# Designing a minibinder against a bacterial MoaD-related protein

The target is a bacterial molybdopterin cofactor biosynthesis MoaD-related C-terminal domain-containing protein.

Target sequence: MCYQSEEVHAIPLWLLREYLKDLGGTADDEHTVVGEGWTAKLIQLRPKEVGSLRVGQVKVAFSGRSEAISQLRTQFHKKTIRAGA

Starting binder sequence: MREEVVEVVSLLIRIVKKNGISSSEVLMALYSLKRAAMNGSKEEIIRAFERVEAVAKKGGELAMISLSHQGLFFVEKDNERGLREFAEQLRKLV

In silico complex, binder last:
């Protein structure tokens, strides 16, 4: 049985990919990172306008073994949530 | 790398002021980060950057969350070229 979860971040897609690679993933393509027991897919969402700036949000869709995803997300949140990590 | 970090932070401050997009707390955190960039260690710069991200997240300021993560990444990796390229992108926004 494959566990799945999603989260959304205001962090560029290329940077989220780098974070996942730092955590042991290998990029299969621009939008997919694969690690031991897990796959993460990166989906670029429509940018939001903030003043004159455009801020893209990215959905990260995790799939794989429940324990692998739980361990990955703990470490991933340390990178994506700097304060309180 | 110090000069590149100082330039990035100075550009971030200009962007915030031009667009009126951030709270006074974020702006104050950016000035503190500028002081760390000018006079501090790499660790002090990282902590000051993390405070900018924290204050921006508390206020839901998505642009500054995104920009602070990019700056942090290049500083942590000692990526001087990345900082220069980031500054080039930021100059387009001022």
């Amino acid at each position: 049985m494959c566990y799945q979860s999603e989260e959304v971040h205001a962090i560029p897609l290329w940077l989220l990919r780098e974070y996942l690679k730092d955590l042991g993933g290998t990029a299969d393509d621009e939008h997919t990172v694969v690690g031991e027991g897990w796959t993460a897919k990166l989906i670029q969402l429509r940018p939001k306008e903030v003043g004159s700036l455009r801020v893209g949000q990215v959905k990260v869709a995790f799939s794989g073994r429940s324990e692998a995803i739980s361990q990955l997300r703990t470490q991933f949140h340390k990178k994506t949530i700097r304060a309180g990590a | 790398m110090r000069e590149e970090v100082v330039e990035v932070v100075s550009l971030l401050i200009r962007i915030v002021k031009k667009n009126g997009i951030s709270s006074s707390e974020v702006l104050m955190a950016l000035y503190s980060l500028k002081r760390a960039a000018m006079n501090g260690s790499k660790e002090e710069i990282i902590r000051a950057f993390e405070r900018v991200e924290a204050v921006a997240k508390k206020g839901g300021e998505l642009a500054m969350i995104s920009l602070s993560h990019q700056g942090l990444f290049f500083v942590e990796k000692d990526n001087e070229r990345g900082l220069r390229e980031f500054a080039e992108q930021l100059r387009k926004l001022v």

All structures and outcomes here are computed predictions, plausible but untested by experiment.

## Trial 1: L62E

Does L62E enhance binding to the target? No, it is predicted to reduce binding relative to the starting design, which remains our reference. Binder L62, on helix 4, rests against target A10 and Q57. Glutamate keeps the A10 contact and forms a salt bridge with target K48, but the backbone hydrogen bond between binder S66 and target A10 disappears. The new charge pair apparently cannot repay the lost packing and hydrogen bonding.

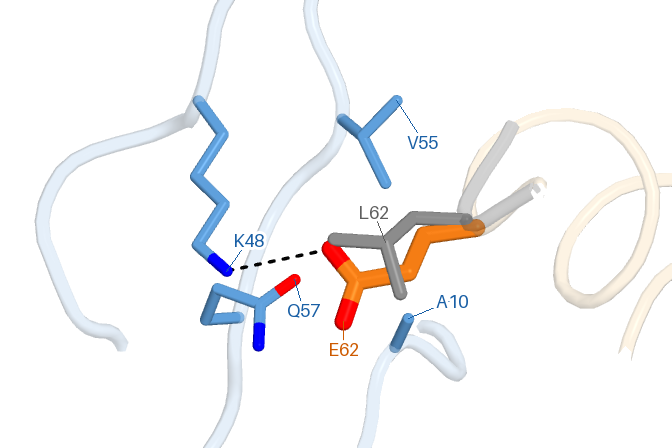
L62E beside target A10, K48, V55 and Q57, with the old side chain gray, the new one orange and target residues blue. Here and below, any dashes link polar atoms that lie close in one sampled model; the description keeps to bonds found in a majority of the models.

## Trial 2: E53L

Is the E53L variant predicted to bind more strongly? Yes, it appears to, and it becomes the reference. Binder position 53, on helix 3, lies against target R82 with either side chain. Binder K57 now reaches target I81, while binder A54 and H69 lose touch with target A83 and R82, respectively. A nonpolar residue may help helix 3 settle beside the hydrophobic I81.

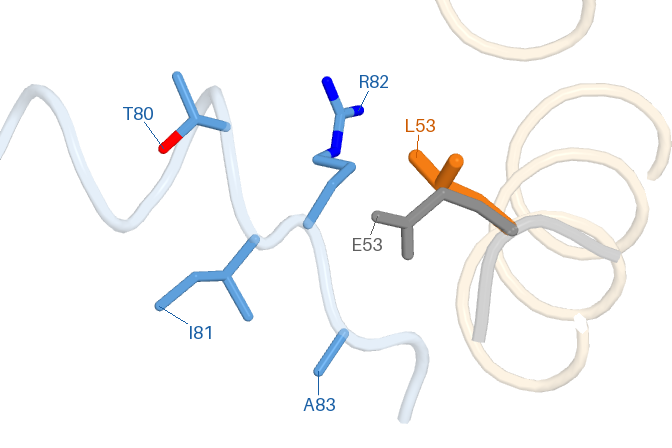
E53L beside target T80, I81, R82 and A83.

## Trial 3: L53E+I65S

What happens when the binder carries L53E+I65S? Predicted binding deteriorates sharply, and the reference stays. The binder can no longer be placed reliably on the target. Previously, its L53 met target R82, and its I65, on helix 4, only grazed target A10. Since L53E merely restores the starting residue, suspicion falls on I65S. So faint a contact explains little, though the isoleucine might support the binder's own fold.

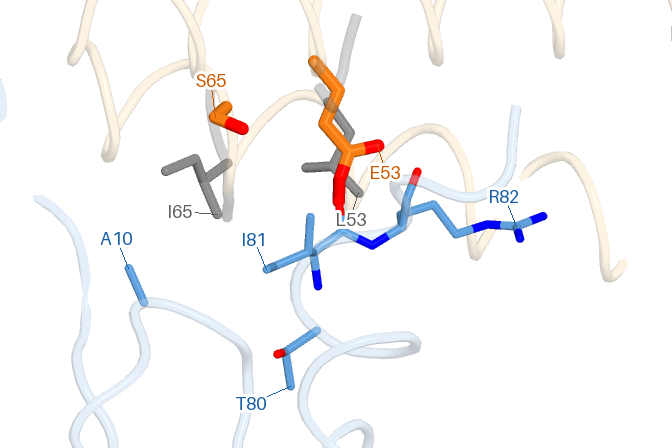
L53E+I65S with target A10, T80, I81 and R82.

## Trial 4: F73G

Does F73G strengthen binding? No, it is predicted to weaken it greatly, so we keep F73. This helix 4 ring lies across target W14, L15, E18 and Y19. Glycine hardly reaches L15, and binder S66 loses its backbone bond to target A10. This face of the target helix seems to need a large side chain to cover it, and glycine may also loosen the binder's helix.

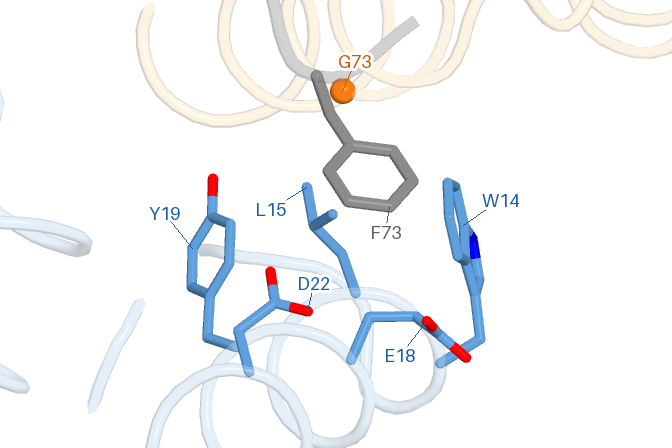
F73G facing target W14, L15, E18, Y19 and D22.

## Trial 5: I46L+L93F

Is I46L+L93F predicted to bind more tightly? No, it appears comparable, and neither mutation is kept. On helix 3, binder I46 brushes target R82, whereas leucine makes no lasting contact. On helix 5, binder position 93 meets target L53 as either leucine or phenylalanine, so the larger ring seems to add little.

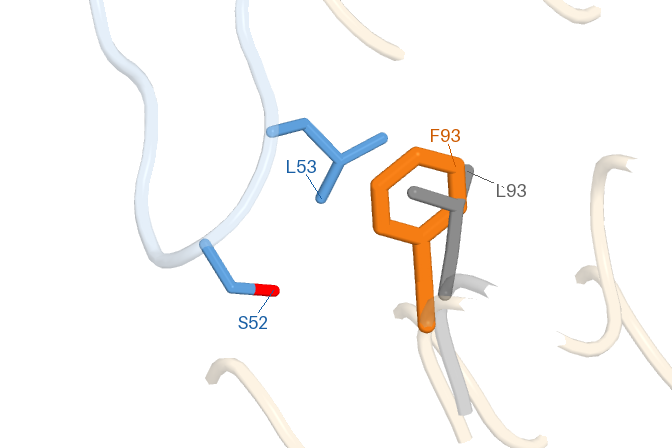
L93F beside target S52 and L53.

## Trial 6: E76P

How does binding respond to E76P? It is expected to deteriorate severely, leaving the reference unchanged. Binder E76, on helix 4, forms a salt bridge with target R82, while the proline variant has no dependable bound arrangement. Proline removes both the charge and a backbone hydrogen bond donor, so a distorted helix could matter as much as the missing bridge, or more.

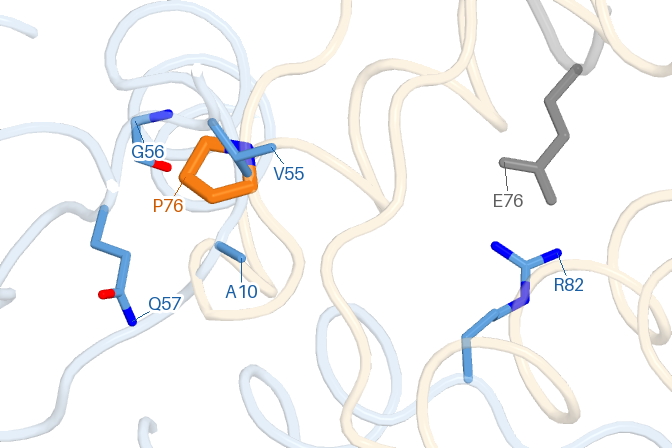
The E76P variant laid onto the reference's pose, with target A10, V55, G56, Q57 and R82.

## Trial 7: F73P

Does F73P enhance binding? No, modelled binding falls steeply, and the mutation is dropped. Where binder F73 covers target W14, L15, E18 and Y19, proline only skims L15 and Y19. Binder H69 gains contact with target R82, but binder Q70 and F74 leave W14, and binder S66 loses its bond to target A10. As with glycine, losing the ring and disturbing the helix probably both contribute.

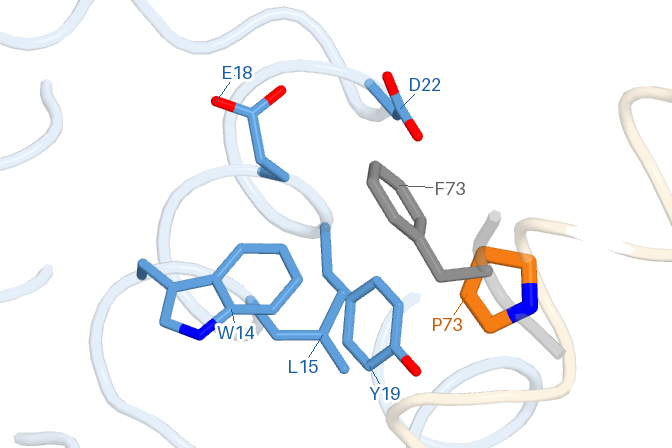
F73P facing target W14, L15, E18, Y19 and D22.

## Trial 8: N19E

Is the N19E variant expected to bind more strongly? Yes, it appears stronger and becomes the reference. Binder N19, on helix 1, hydrogen-bonds to the backbone and side chain of target S52. Glutamate preserves these bonds and also nestles against that serine. Its longer reach and charged acceptor group may suit this target loop better.

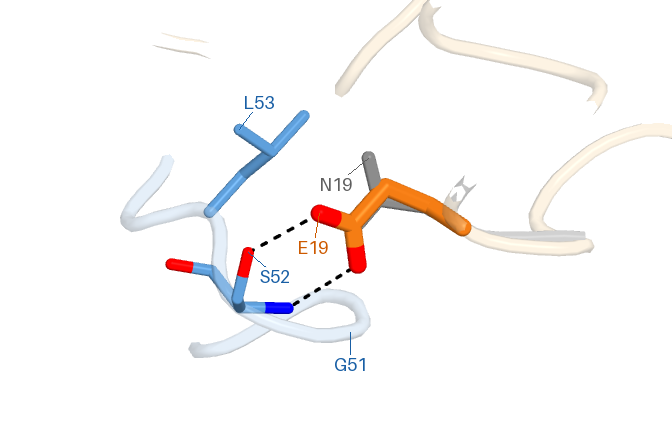
N19E beside target G51, S52 and L53.

## Trial 9: K57L+L72Y

What happens to binding with K57L+L72Y? It is predicted to improve, and both mutations enter the reference. Binder position 57, on helix 3, stays against target I81, while position 72, on helix 4, switches from target R82 to I81. Binder L53 makes the same switch, and binder I65 closes on target A10.

There are apparent costs: binder E50 loses its salt bridge to target R82, and binder E76 now sits near the similarly charged target D22. A hydrophobic cluster around I81 plausibly outweighs them, though we cannot credit either mutation alone.

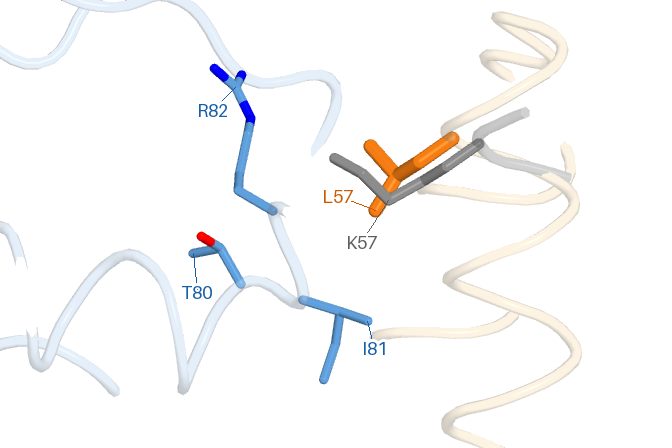
K57L beside target T80, I81 and R82.

## Trial 10: Y72F

Does Y72F improve binding? No, predicted binding is essentially unaltered, so Y72 stays. Without the hydroxyl, the binder's ring moves from target I81 to R82. Binder L53 follows and binder E50 regains its salt bridge with R82, while binder Q70 loses target W14. The two arrangements seem about equally acceptable.

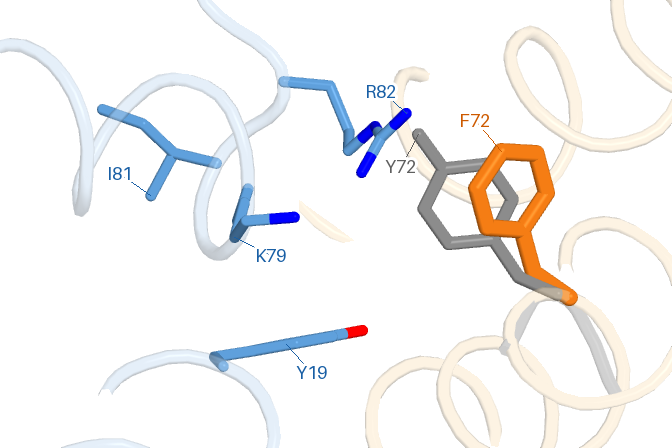
Y72F among target Y19, K79, I81 and R82.

## Trial 11: H69V

Is H69V predicted to tighten binding? No, the variant appears to bind far more weakly and is set aside. Binder H69, on helix 4, fits among target I11, Y19 and T80, hydrogen-bonding to Y19 and the T80 backbone. Valine touches target I11 and L15, but its side chain cannot make such bonds. Hydrophobic contact alone seems a poor substitute at this partly polar site.

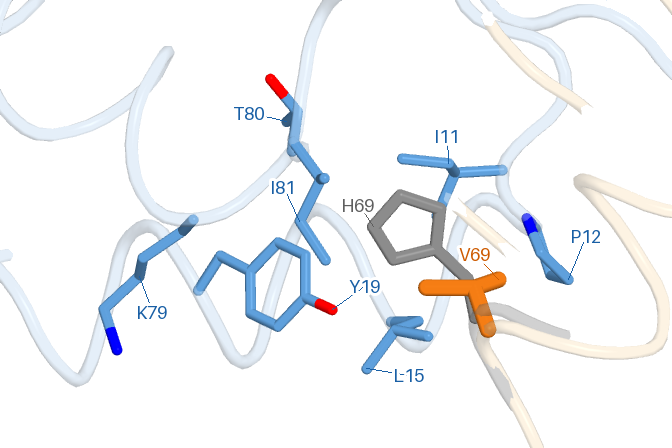
H69V among target I11, L15, Y19, T80 and their neighbors.

## Trial 12: F73Y

What does F73Y do to binding? It probably stays level in the model, and the reference keeps F73. The binder's tyrosine still covers target W14, L15 and E18, adding a hydrogen bond to E18 while giving up target Y19. Set beside glycine and proline, this suggests that the ring matters and the hydroxyl brings no net gain.

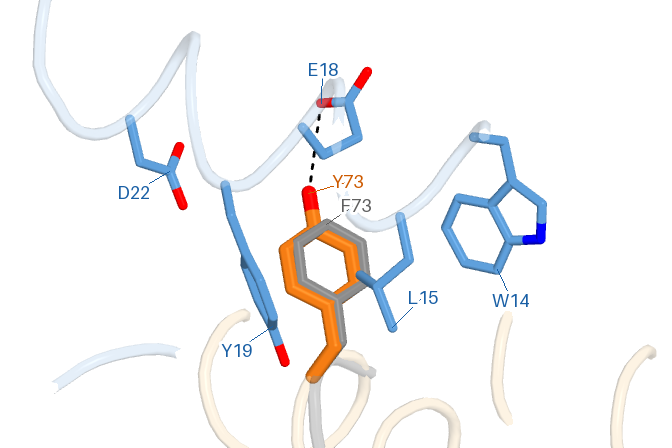
F73Y facing target W14, L15, E18, Y19 and D22.

## Trial 13: S66L

Does S66L enhance binding? No, it is predicted to reduce binding drastically, so serine remains. The backbone of binder S66, on helix 4, hydrogen-bonds to that of target A10. Leucine holds no persistent contact, and the binder shifts, separating its L62, Q70 and F73 from target K48, W14 and Y19, respectively. A small side chain probably lets the backbones approach closely enough to bond.

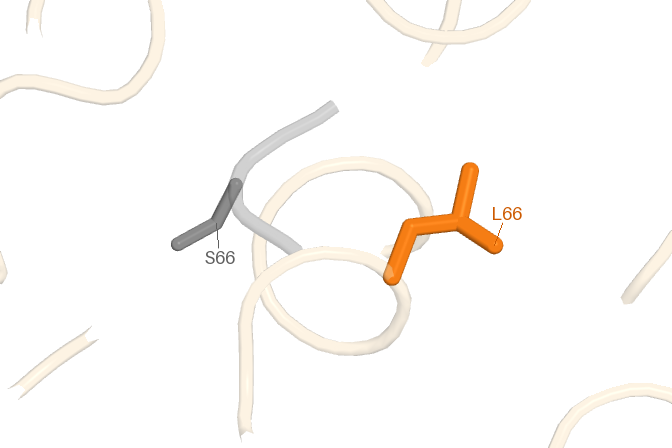
S66L, with the reference binder laid onto the new pose and no target residue near enough to draw.

## Trial 14: L53I+L93E

Is L53I+L93E expected to bind more strongly? No, it appears comparable, and the reference stands. Binder I53 meets target I81 just as leucine does, preserving the nonpolar contact. Binder E93 still leans on target L53, perhaps through the carbon stem of its side chain. With phenylalanine also accepted, position 93 looks permissive.

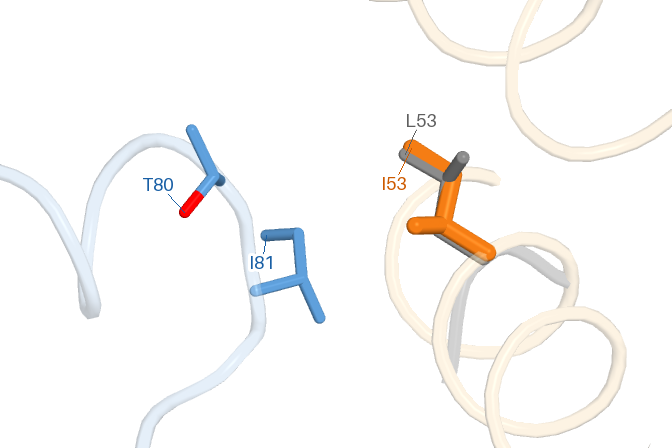
L53I beside target T80 and I81.

## Trial 15: L57V+Q70I

What happens when the binder carries L57V+Q70I? Computed binding stays about level, and neither mutation is carried forward. The shorter binder V57 scarcely reaches target I81, and binder Y72 loses that contact. On helix 4, binder I70 lies against target P12 and W14 as glutamine does, suggesting that these rings do not require a polar partner. Opposing effects could also be cancelling.

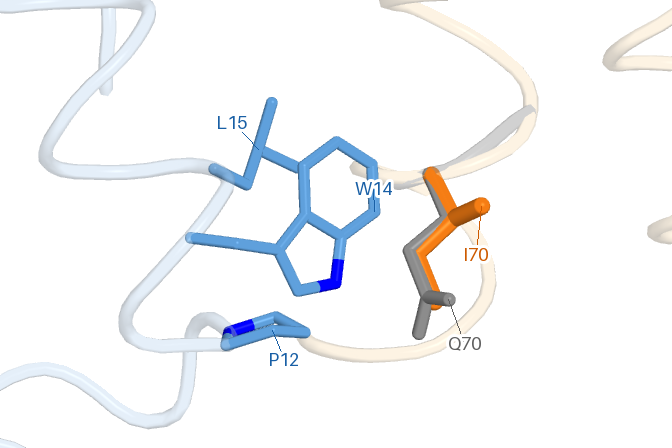
Q70I beside target P12, W14 and L15.

## Trial 16: Y72I

Does Y72I strengthen binding? No, the prediction is much the same, and tyrosine is retained. Binder I72 contacts target R82 instead of I81, and binder E50 recovers its salt bridge to R82. Meanwhile, binder L53, Q70 and F73 lose target I81, W14 and Y19, respectively. The exchanges seem to balance, so position 72 apparently need not be aromatic.

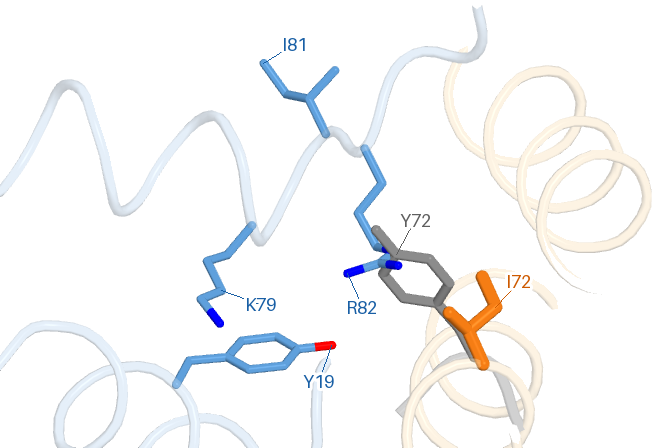
Y72I among target Y19, K79, I81 and R82.

## Trial 17: L57V+F73Y

Is L57V+F73Y predicted to bind more tightly? No, it appears similar to the reference, which we keep. Binder V57 again only grazes target I81, and binder Y72 lets go of it. Binder Y73 retains the phenylalanine's contacts and hydrogen-bonds to target E18. Since F73Y alone changes little, looser packing around I81 seems tolerable.

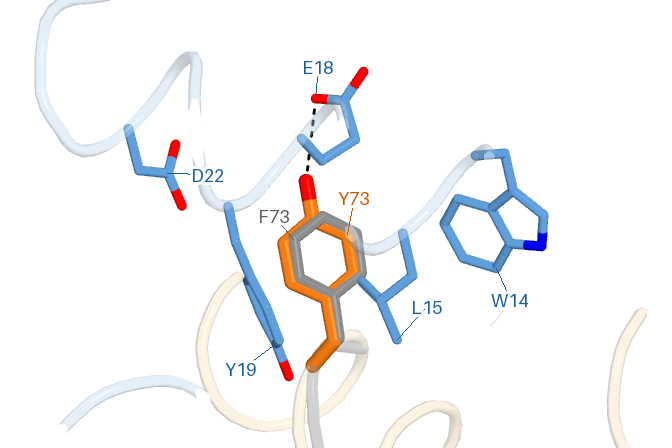
F73Y in the double variant, with target W14, L15, E18, Y19 and D22.

## Trial 18: A54S+F73Y

How does binding fare with A54S+F73Y? It is expected to stay level, and the reference is unchanged. Binder position 54, on helix 3, has only a glancing contact with target I81 as alanine or serine. Binder Y73 again keeps the ring's packing and bonds to target E18 without evident benefit, perhaps because that bond merely replaces one with water.

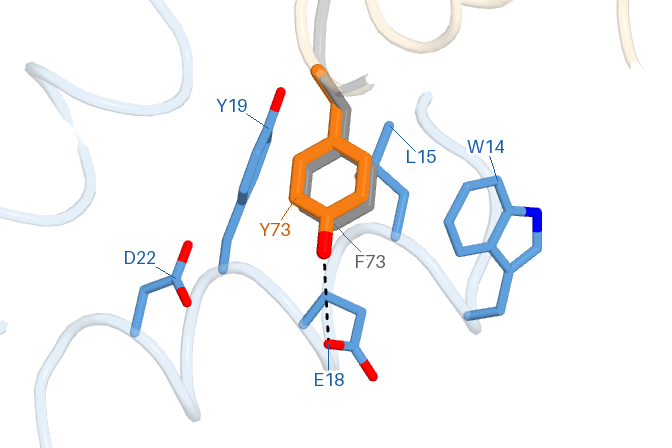
F73Y in the A54S+F73Y variant, with target W14, L15, E18, Y19 and D22.

## The design with N19E+E53L+K57L+L72Y

The best design overall is the reference from trial 9, which is predicted to bind far better than the starting design.

Final sequence: MREEVVEVVSLLIRIVKKEGISSSEVLMALYSLKRAAMNGSKEEIIRAFERVLAVALKGGELAMISLSHQGYFFVEKDNERGLREFAEQLRKLV

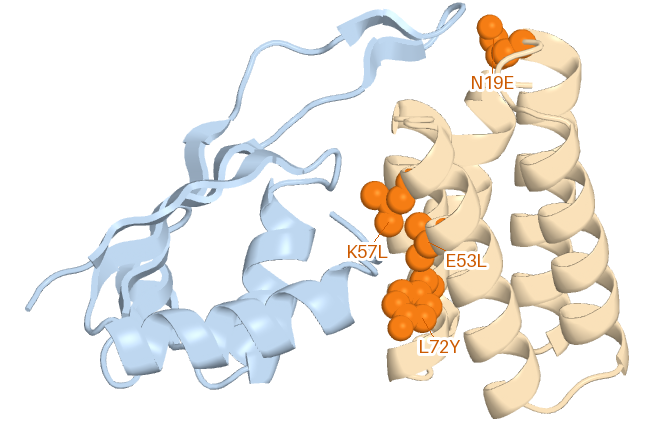
The whole final complex, with the target pale blue, the binder pale orange and the side chains that differ from the start as orange spheres.

So what does this target want from a binder? The predictions favor an intact helix 4 carrying the interface. It offers a small residue at 66, whose backbone bonds to target A10, a histidine at 69 to bond with target Y19 and T80, and an aromatic ring at 73 over target W14, L15 and E18. Leucine is favored over glutamate at binder position 62, and isoleucine is probably worth keeping at 65.

Around this core, the predictions favor glutamate at binder position 19 against target S52, and largely nonpolar side chains at binder positions 53, 57 and 72 near target I81 and R82, where exact shape matters less. Binder positions 46, 54, 70 and 93 appear to tolerate the changes tried.

They argue against proline at binder position 73 or 76, glycine at 73, bulk at 66, and giving up the hydrogen bonds at 69. An added salt bridge or hydrogen bond does not by itself ensure stronger predicted binding.